Designing an antibody Fv against an AMP-binding enzyme C-terminal domain

The starting design was an antibody Fv that lay across strands and loops of its target, an AMP-binding enzyme C-terminal domain-containing protein from Bacteria candidate phyla. All structures and changes in binding here were computed, not measured.

Target: METVIVQLEGVTGVCVYGVPDVKWGEAIKAVVEVKAGGRYTAQQVTDFVGSKIARFKRPHLVVFTDALPRTAEGAVDRDAVKAKFGASA

Starting design: VH: EVQLVQSGPEVKKPGASIKVSCRASGYTFTKYPIEWVRQAPGQGLEWMGWINTKNGKTNSAQKFQGRVTMTTDTSTSTAYMEVRSLRSDDTAVYYCARIDPYYGPYDYFSYWGQGTLVTVSS VL: DIVMTQSPLSLPVTLGQPASISCRSSRGLQKGFGYTLLNWFQQRPGQSPRRLIHNASYRDSGVPDRFSGSGSRTDFTLKISRVEAEDVGVYYCMQNLEEPETFGQGTKVEIK

The predicted pose of the binder on its target:
Amino acid sequence: METVIVQLEGVTGVCVYGVPDVKWGEAIKAVVEVKAGGRYTAQQVTDFVGSKIARFKRPHLVVFTDALPRTAEGAVDRDAVKAKFGASA
Amino acid sequence: EVQLVQSGPEVKKPGASIKVSCRASGYTFTKYPIEWVRQAPGQGLEWMGWINTKNGKTNSAQKFQGRVTMTTDTSTSTAYMEVRSLRSDDTAVYYCARIDPYYGPYDYFSYWGQGTLVTVSS
Amino acid sequence: DIVMTQSPLSLPVTLGQPASISCRSSRGLQKGFGYTLLNWFQQRPGQSPRRLIHNASYRDSGVPDRFSGSGSRTDFTLKISRVEAEDVGVYYCMQNLEEPETFGQGTKVEIK
């Protein structure tokens, strides 16, 4: 999923993780880093993923940011993302 | 075609109990919670609670806790809502609903039962 | 509990004219980054409710594009661009940010 979402123009990073939802069970959250001037809706991202991956579940929750938390080496810091953007639906 | 079909209207006396049934068809029953909403005559809508049809977990508005029990029978794809110790102000149409979540990917529909009129009179 | 307040409570309209219904919440309805948990429901006379709008501004499937939702934080609006006879009924806003989920008092739309 992450490798597909980064194909969208202006997307500079992605972090995808599962979260619990007490009422519906569980959900897939995608946090998408978009540079200034890039604009997407959650539906556009979800539809794009669905167009590329036949066996792949589309994300349920899509959150946009201009800056993903990163390590000193520049990699997305997945634990920091969960702390900042939430571990639940 | 998704359908929710409820049990018929009932007249009850104060202190009695009512159990409203809601039979689902046209979809996988355990993939969607069932919500319960009531409407007193000439009044607005009031949320009562939901049941997770997969695991049986429930949550209800505080004003109903202790009096309301929500259950399911997955073998018949049926949800039930029981109100005990009925009072005259429990007179209402009781609806079950399957309402898609605010997030995707869903089709974003709401499906409602036809409503069950429960009249509580002394 | 989050209190939802609608105005007007009664809205006589002329066919083909626009209509606008306001809803105010006692707290902001934003959840996370980009979700606003405000919904609009329609109940035609003698019928069950139907959701029209979710997430403040997104139409449910099969809802005509003459219906639109807007607003932010605590102030929300449902608009009907050109009222049709089938639009008669009661309209409710509802928040699903916190339990108990709560509805506004309803706005009765009728043809004058």
């Amino acid at each position: 999923m992450e490798t597909v979402i980064v194909q969208l123009e202006g997307v500079t990073g992605v972090c995808v993780y599962g979260v619990p939802d007490v009422k519906w069970g569980e959900a897939i959250k995608a946090v998408v880093e978009v540079k200034a001037g890039g604009r997407y809706t959650a539906q556009q991202v979800t539809d794009f993923v669905g167009s590329k991956i036949a066996r792949f579940k589309r994300p349920h929750l899509v959150v946009f940011t201009d800056a993903l938390p990163r390590t000193a080496e520049g990699a997305v810091d997945r634990d920091a993302v969960k702390a900042k953007f939430g571990a639940s639906a | 075609e998704v359908q929710l079909v409820q049990s018929g209207p009932e007249v009850k006396k104060p202190g009695a109990s009512i159990k409203v049934s809601c039979r689902a068809s046209g979809y996988t029953f355990t993939k969607y919670p069932i919500e319960w909403v009531r409407q007193a005559p000439g009044q607005g809508l009031e949320w009562m609670g939901w049941i997770n049809t997969k695991n049986g977990k429930t949550n209800s508005a505080q004003k109903f806790q202790g009096r309301v029990t929500m259950t399911t029978d997955t073998s018949t794809s049926t949800a039930y809502m029981e109100v005990r110790s009925l009072r005259s102000d429990d007179t209402a149409v009781y609806y079950c609903a399957r309402i898609d979540p605010y997030y995707g990917p869903y089709d974003y529909f709401s499906y409602w039962g036809q409503g069950t009129l429960v009249t509580v009179s002394s | 509990d989050i209190v939802m307040t609608q105005s007007p409570l009664s809205l006589p309209v002329t066919l083909g004219q626009p209509a606008s219904i306001s809803c105010r919440s006692s707290r902001g309805l934003q959840k996370g980054f980009g979700y606003t948990l405000l919904n609009w429901f329609q109940q035609r006379p003698g019928q069950s409710p139907r959701r029209l709008i979710h997430n403040a501004s997104y139409r449910d499937s099969g809802v005509p594009d003459r219906f639109s939702g807007s607003g932010s934080r605590t102030d929300f609006t449902l608009k009907i661009s050109r009222v049709e006879a089938e639009d008669v009924g009661v309209y409710y806003c509802m928040q699903n940010l916190e339990e108990p989920e709560t509805f506004g008092q309803g706005t009765k739309v009728e043809i004058k």

Residues are numbered sequentially along each chain. Heavy-chain Pro33, Trp50, Asn52 and Pro101 gathered around the target's Val22–Trp24 loop, where target Lys23 formed salt bridges with heavy-chain Glu35 and light-chain Glu101. CDR-H3 ran past target Arg58, His60 and Leu61, while light-chain Phe33 and Tyr35 covered the Leu61–Val63 strand. Each design was built on the template, meaning the best design so far, and compared with it.

Design 1. If heavy-chain Pro33 to Asn and Glu35 to Thr were made with light-chain Phe33 to Thr, binding would probably be severely compromised. No reliable pose emerged. Threonine could supply neither glutamate's charge for target Lys23 nor phenylalanine's broad surface for target Val63 and Phe85, so both losses may have mattered.

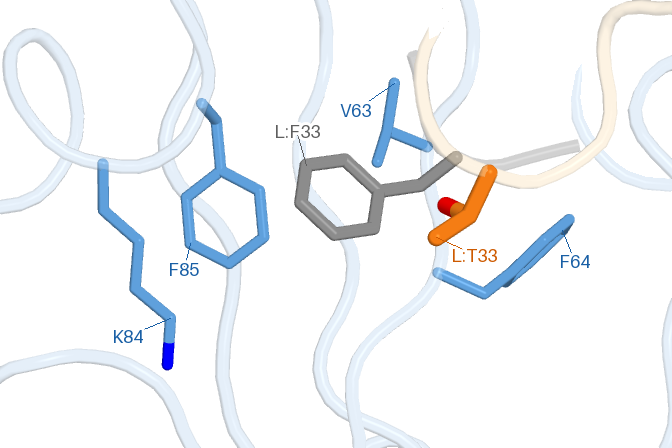
Light-chain Phe33 to Thr, overlaid on the earlier pose near target Val63 and Phe85, with the old side chain gray, the new orange and the target blue. Each close-up shows one of several predicted models, with close polar atoms joined by dashes; a bond that most other predictions lack is treated as absent in the text.

Design 2. After heavy-chain Asn52 to Arg, Gly104 to Thr and Pro105 to Gly, the binder was predicted to hold on more tightly. Thr104 kept the backbone pairing with target His60, reached helical Ala42 and Thr46, and hydrogen-bonded to Thr46 and the Pro59 and His60 backbones. Gly105, whose amide can donate a hydrogen bond as proline's cannot, bonded to target Arg58 and Pro59. Arg52 traded backbone bonds for packing against target Lys23. This became the template.

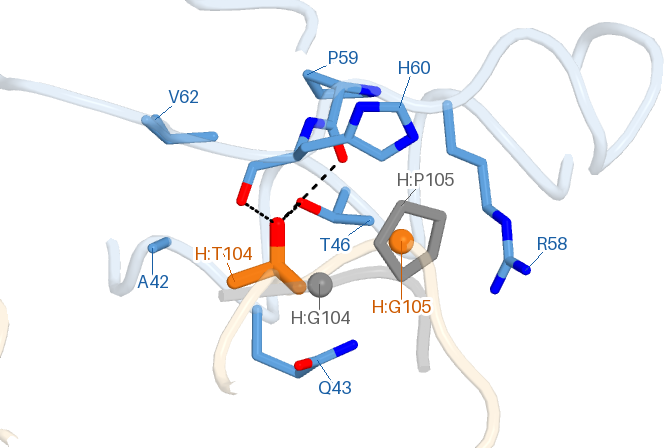
Heavy-chain Gly104 to Thr and Pro105 to Gly beside target Ala42, Thr46, Arg58, Pro59 and His60.

Design 3. Heavy-chain Tyr103 to His with light-chain Phe33 to Thr was probably far looser than the template, and could not be placed with confidence. Tyr103 had hydrogen-bonded to target Asp21 while touching Trp24, Ala27, His60 and Leu61. The shorter histidine may not have spanned that site, though the light-chain ring was also gone.

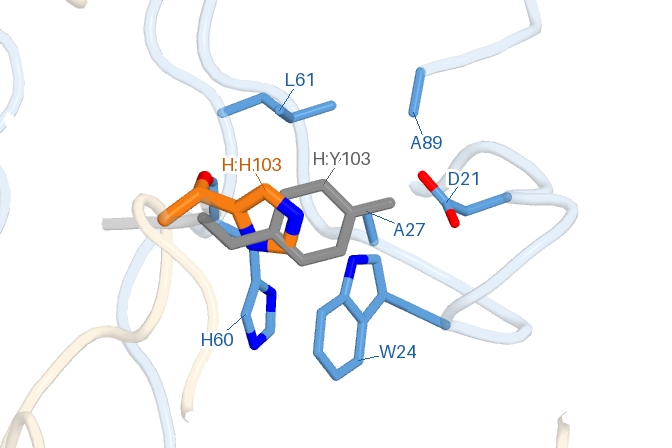
Heavy-chain Tyr103 to His among target Asp21, Trp24, Ala27, His60 and Leu61.

Design 4. With heavy-chain Tyr32 to Val and Asp100 to Asn, predicted binding went down. Val32 still met target Trp24, and Asn100 only grazed it, as the aspartate had. Nearby, heavy-chain Tyr103 lost target Asp21 and Ala27, suggesting an indirect effect on the loop.

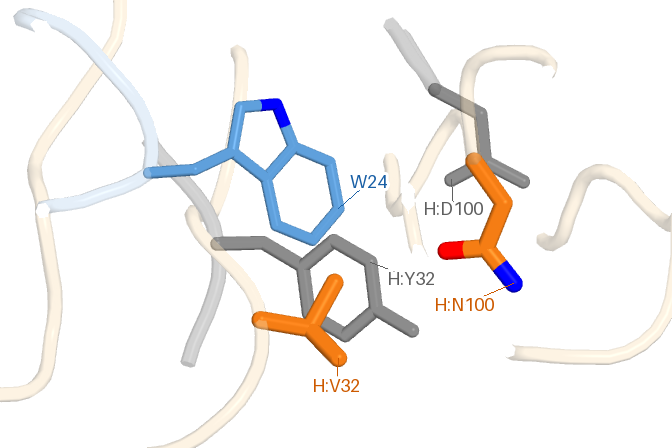
Heavy-chain Tyr32 to Val and Asp100 to Asn near target Trp24.

Design 5. Heavy-chain Thr104 to Tyr and Tyr106 to Glu, with light-chain Tyr35 to Val, were expected to lower affinity sharply. The pose was unresolved. A bulky ring may not have fitted threonine's place beside target Thr46, and the other replacements removed rings that had rested on target Trp24, His60 and Leu61.

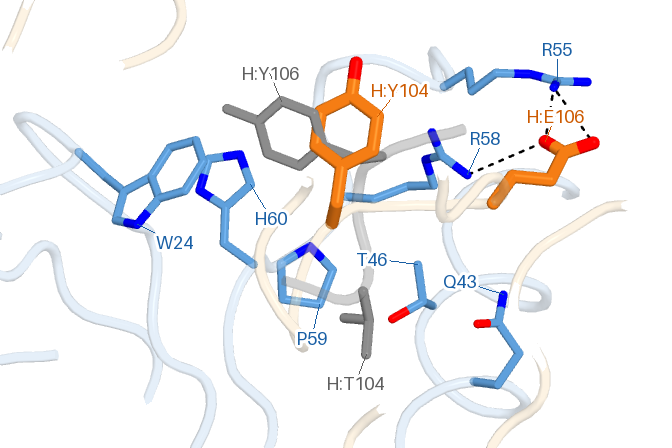
Heavy-chain Thr104 to Tyr and Tyr106 to Glu near target Trp24, Thr46, Arg58 and His60.

Design 6. Swapping in heavy-chain Pro101 to Asn and Thr104 to Asn gave a weaker modelled binder. Asn101 stayed against target Trp24, but Asn104 abandoned Thr46, Pro59 and His60 for that same tryptophan. Polarity alone apparently could not substitute for threonine, although losing proline may also have loosened the loop.

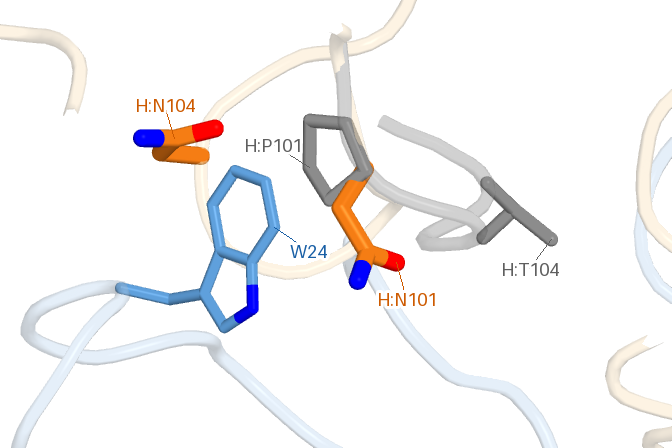
Heavy-chain Thr104 to Asn and Pro101 to Asn by target Trp24, with the old binder overlaid on the new pose.

Design 7. Were heavy-chain Tyr102 to Phe and Tyr106 to Ile made, binding would probably suffer. Phe102 kept target Leu61, but Ile106 merely brushed Arg58 and His60, where tyrosine had lain against Trp24 and His60. Heavy-chain Thr104 also lost its bond to target Pro59. A flat ring seemed better suited to position 106.

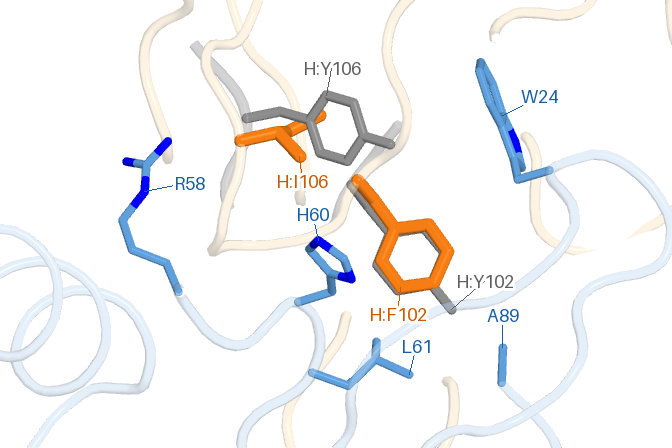
Heavy-chain Tyr106 to Ile and Tyr102 to Phe near target Trp24, Arg58, His60 and Leu61.

Design 8. After heavy-chain Arg52 to Pro and Tyr102 to Phe, the predicted hold was much looser, with no dependable pose. Phe102 had preserved its packing in design 7, so suspicion fell on the proline, which could have distorted CDR-H2 beside target Lys23.

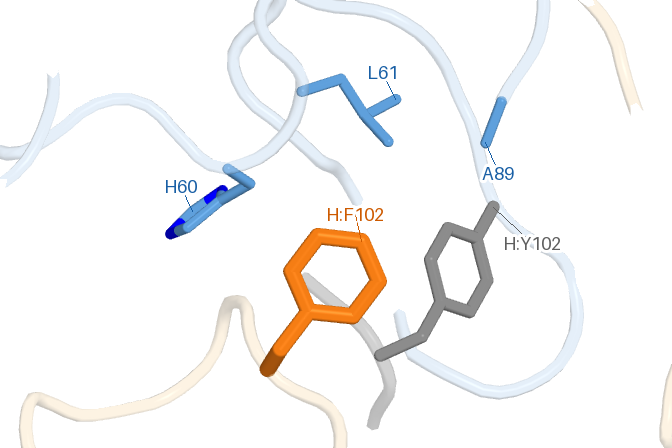
Heavy-chain Tyr102 to Phe, overlaid on the earlier pose near target His60, Leu61 and Ala89.

Design 9. Heavy-chain Asp100 to Trp and Tyr102 to Ala, with light-chain Phe33 to Leu, probably bound far more loosely. No convincing pose was found. Rings facing target Leu61, Val63 and Phe85 were removed while bulk was added near Trp24, and these effects could not be separated.

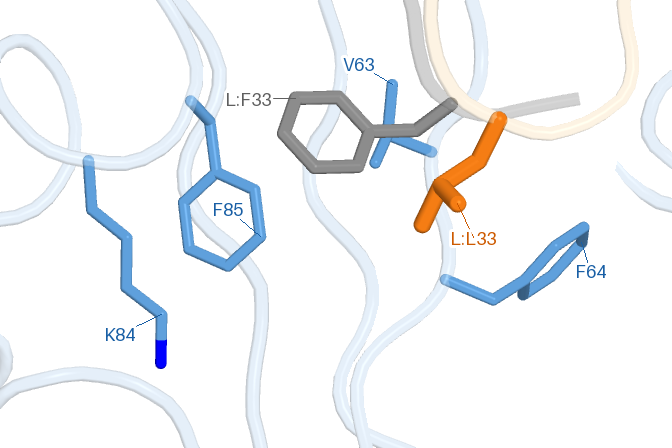
Light-chain Phe33 to Leu, overlaid on the earlier pose near target Val63 and Phe85.

Design 10. For heavy-chain Arg52 to Lys and Gly105 to Tyr with light-chain Phe33 to Ala, computed binding fell steeply and the pose became uncertain. Lysine kept the charge, but tyrosine may have crowded the close backbone approach to target Arg58 and Pro59. Alanine offered little to target Val63.

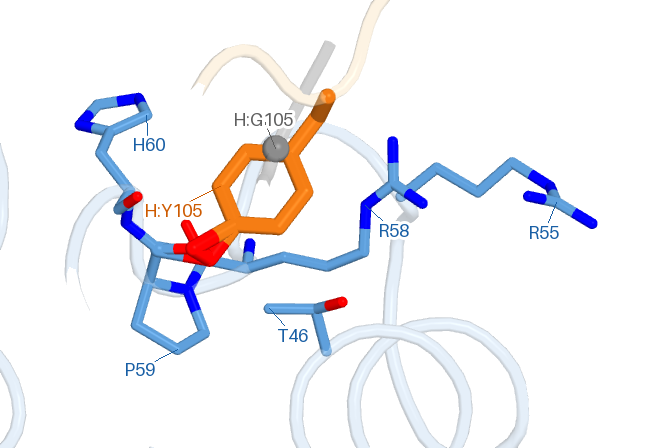
Heavy-chain Gly105 to Tyr beside target Arg58, Pro59 and His60.

Design 11. Heavy-chain Tyr103 to Pro with light-chain Phe33 to Trp was expected to reduce affinity. The binder shifted. Pro103 touched target Arg58 in place of tyrosine's site around Asp21, and heavy-chain Thr104 lost its bond to target Thr46. Light-chain Trp33 retained target Val63 but not Phe85. Tyr103 had plausibly helped position the whole loop.

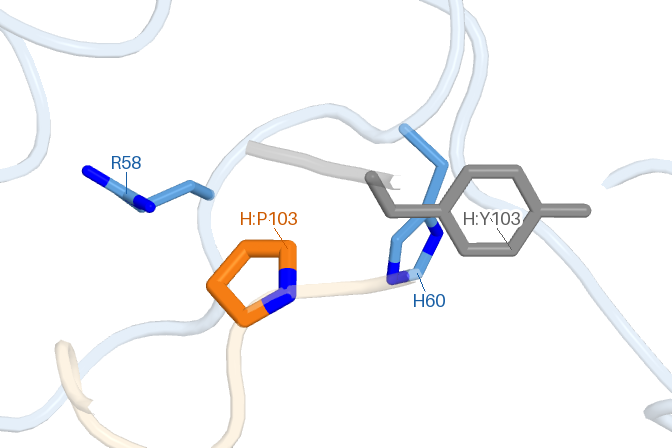
Heavy-chain Tyr103 to Pro near target Arg58 and His60, with the old binder overlaid on the new pose.

Design 12. Introducing light-chain Phe33 to Tyr and Tyr35 to Phe produced a stronger predicted binder. Tyr33 hydrogen-bonded to target Lys29 and lay against Lys29, Leu61, Val63 and Ala89, leaving Phe85. Phe35 kept target Leu61 but gave up the Val62 backbone bond, and heavy-chain Tyr102 left Leu61. A hydroxyl seemed more useful at 33 than at 35. This became the template.

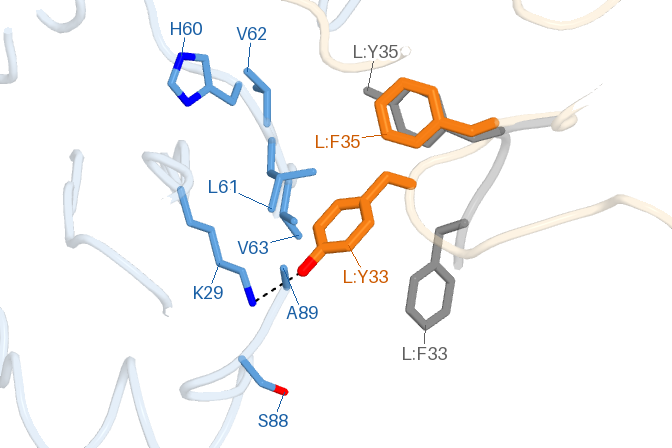
Light-chain Phe33 to Tyr and Tyr35 to Phe near target Lys29, Leu61, Val62 and Val63, with the old binder overlaid on the new pose.

Design 13. If heavy-chain Trp50 to Glu, Arg52 to His and Asp100 to Leu were made, binding would probably be badly weakened. No trustworthy pose remained. Trp50 had covered target Val22 and Lys23, and glutamate's charge, though complementary to lysine, presumably could not replace that surface. The other replacements may have contributed.

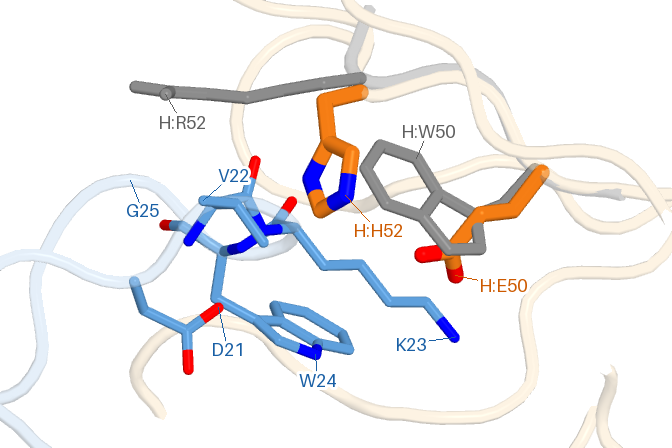
Heavy-chain Arg52 to His and Trp50 to Glu, overlaid on the earlier pose near target Val22, Lys23 and Gly25.

Design 14. After heavy-chain Arg52 to Asn and Thr104 to Ala, the modelled grip was far looser. Asn52 regained its original bonds to the target Val22 and Lys23 backbones, but Ala104 lost all of threonine's hydrogen bonds and scarcely reached target His60. This suggested that Thr104 had supplied much of design 2's gain, without proving it.

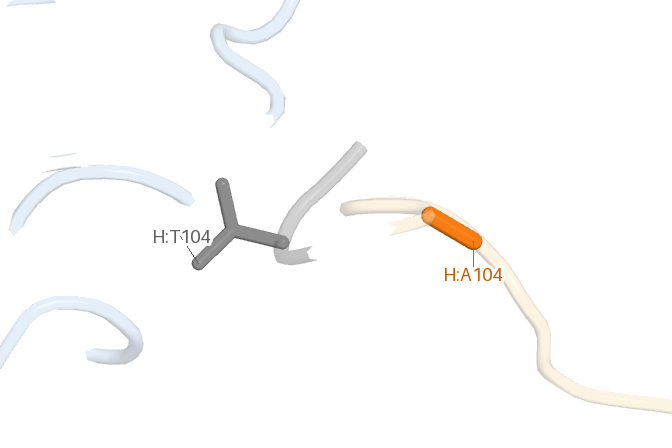
Heavy-chain Thr104 to Ala, with the old binder overlaid on the new pose and no target residue near enough to draw.

Design 15. Heavy-chain Lys31 to Pro and Tyr106 to Leu, with light-chain Tyr33 to Phe, were probably much looser than the template. Phe33 lost target Lys29 and returned to Val63 and Phe85. Leu106 moved from target His60 to Arg58, which lost its salt bridge with heavy-chain Asp107. Pro31 made no lasting contact, but lysine had only skimmed target Phe56, so the tyrosines seemed the costlier losses.

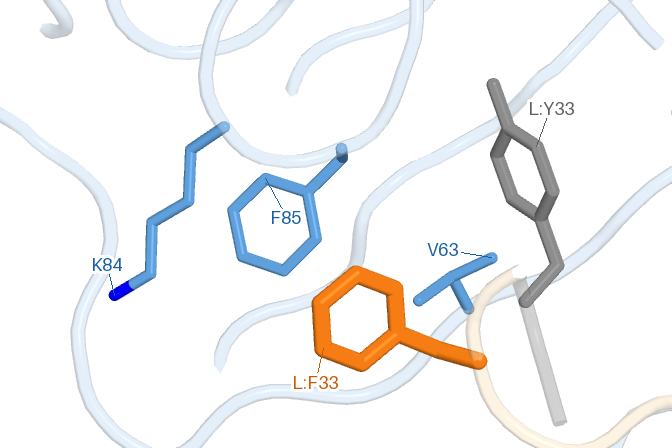
Light-chain Tyr33 to Phe near target Val63 and Phe85, with the old binder overlaid on the new pose.

Design 16. With heavy-chain Pro33 to Asn and Pro101 to Asn plus light-chain Gly32 to Ala, predicted binding dropped greatly. Both asparagines touched target Trp24, Asn33 bonded to the Lys23 backbone, and light-chain position 32 stayed clear of the target. Yet the pose moved, separating heavy-chain Tyr103 from target Leu61 and breaking Thr104's bond to target Thr46. The prolines may have held the loops in shape.

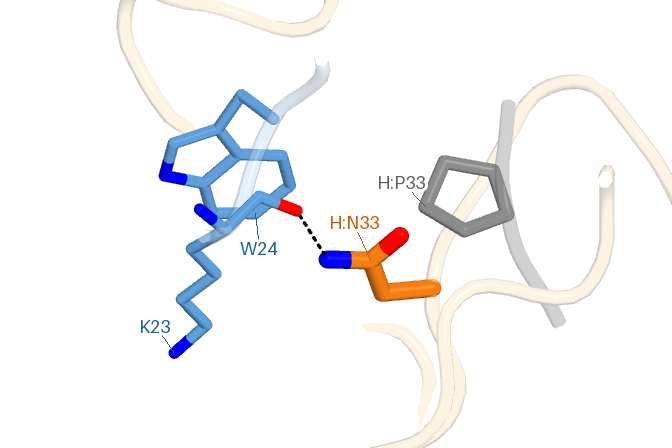
Heavy-chain Pro33 to Asn beside target Lys23 and Trp24.

Design 17. Heavy-chain Asp107 to Glu, with light-chain Tyr33 to Trp and Phe35 to Met, was expected to cut affinity heavily. No firm pose was obtained. Asp107 had paired with target Arg55 and Arg58, and the longer glutamate may have fitted poorly. Tryptophan lacked the hydroxyl for target Lys29, and methionine removed a ring from Leu61.

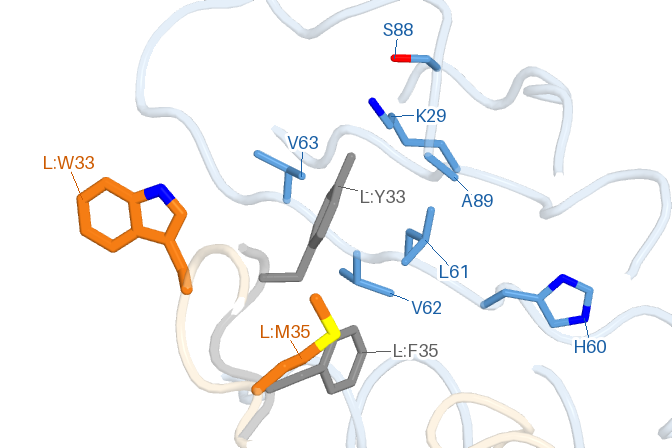
Light-chain Tyr33 to Trp and Phe35 to Met, overlaid on the earlier pose near target Lys29, Leu61 and Val63.

Design 12 was the best overall, carrying heavy-chain Arg52, Thr104 and Gly105 with light-chain Tyr33 and Phe35. It was predicted to bind far better than the start, with moderate confidence in its interface.

Final design: VH: EVQLVQSGPEVKKPGASIKVSCRASGYTFTKYPIEWVRQAPGQGLEWMGWIRTKNGKTNSAQKFQGRVTMTTDTSTSTAYMEVRSLRSDDTAVYYCARIDPYYTGYDYFSYWGQGTLVTVSS VL: DIVMTQSPLSLPVTLGQPASISCRSSRGLQKGYGFTLLNWFQQRPGQSPRRLIHNASYRDSGVPDRFSGSGSRTDFTLKISRVEAEDVGVYYCMQNLEEPETFGQGTKVEIK

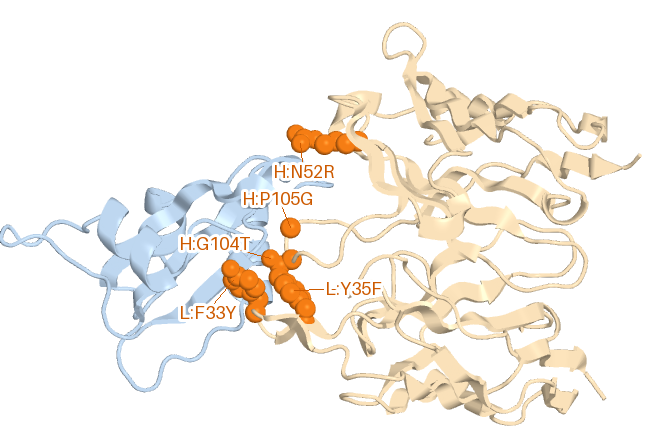
The final complex, with the target pale blue, the binder pale orange and side chains that differ from the start as orange spheres.

No replacement was tested alone, so individual preferences remain inferences. Around target Val22–Trp24, the predictions favored heavy-chain Trp50 and Arg52 for packing, prolines at heavy-chain 33 and 101, and heavy-chain Glu35 and light-chain Glu101 to pair with Lys23. In CDR-H3 they favored Tyr103 reaching target Asp21, a small hydroxyl-bearing Thr104 by target Thr46, Gly105 against the target backbone, an aromatic Tyr106 on target His60, and Asp107 facing target Arg55 and Arg58. Over target Leu61 and Val63 they favored light-chain Tyr33, with its hydroxyl toward target Lys29, and a ring at light-chain 35. They disfavored designs that shrank these rings, put bulk at heavy-chain 104 or 105, or exchanged the prolines for asparagine.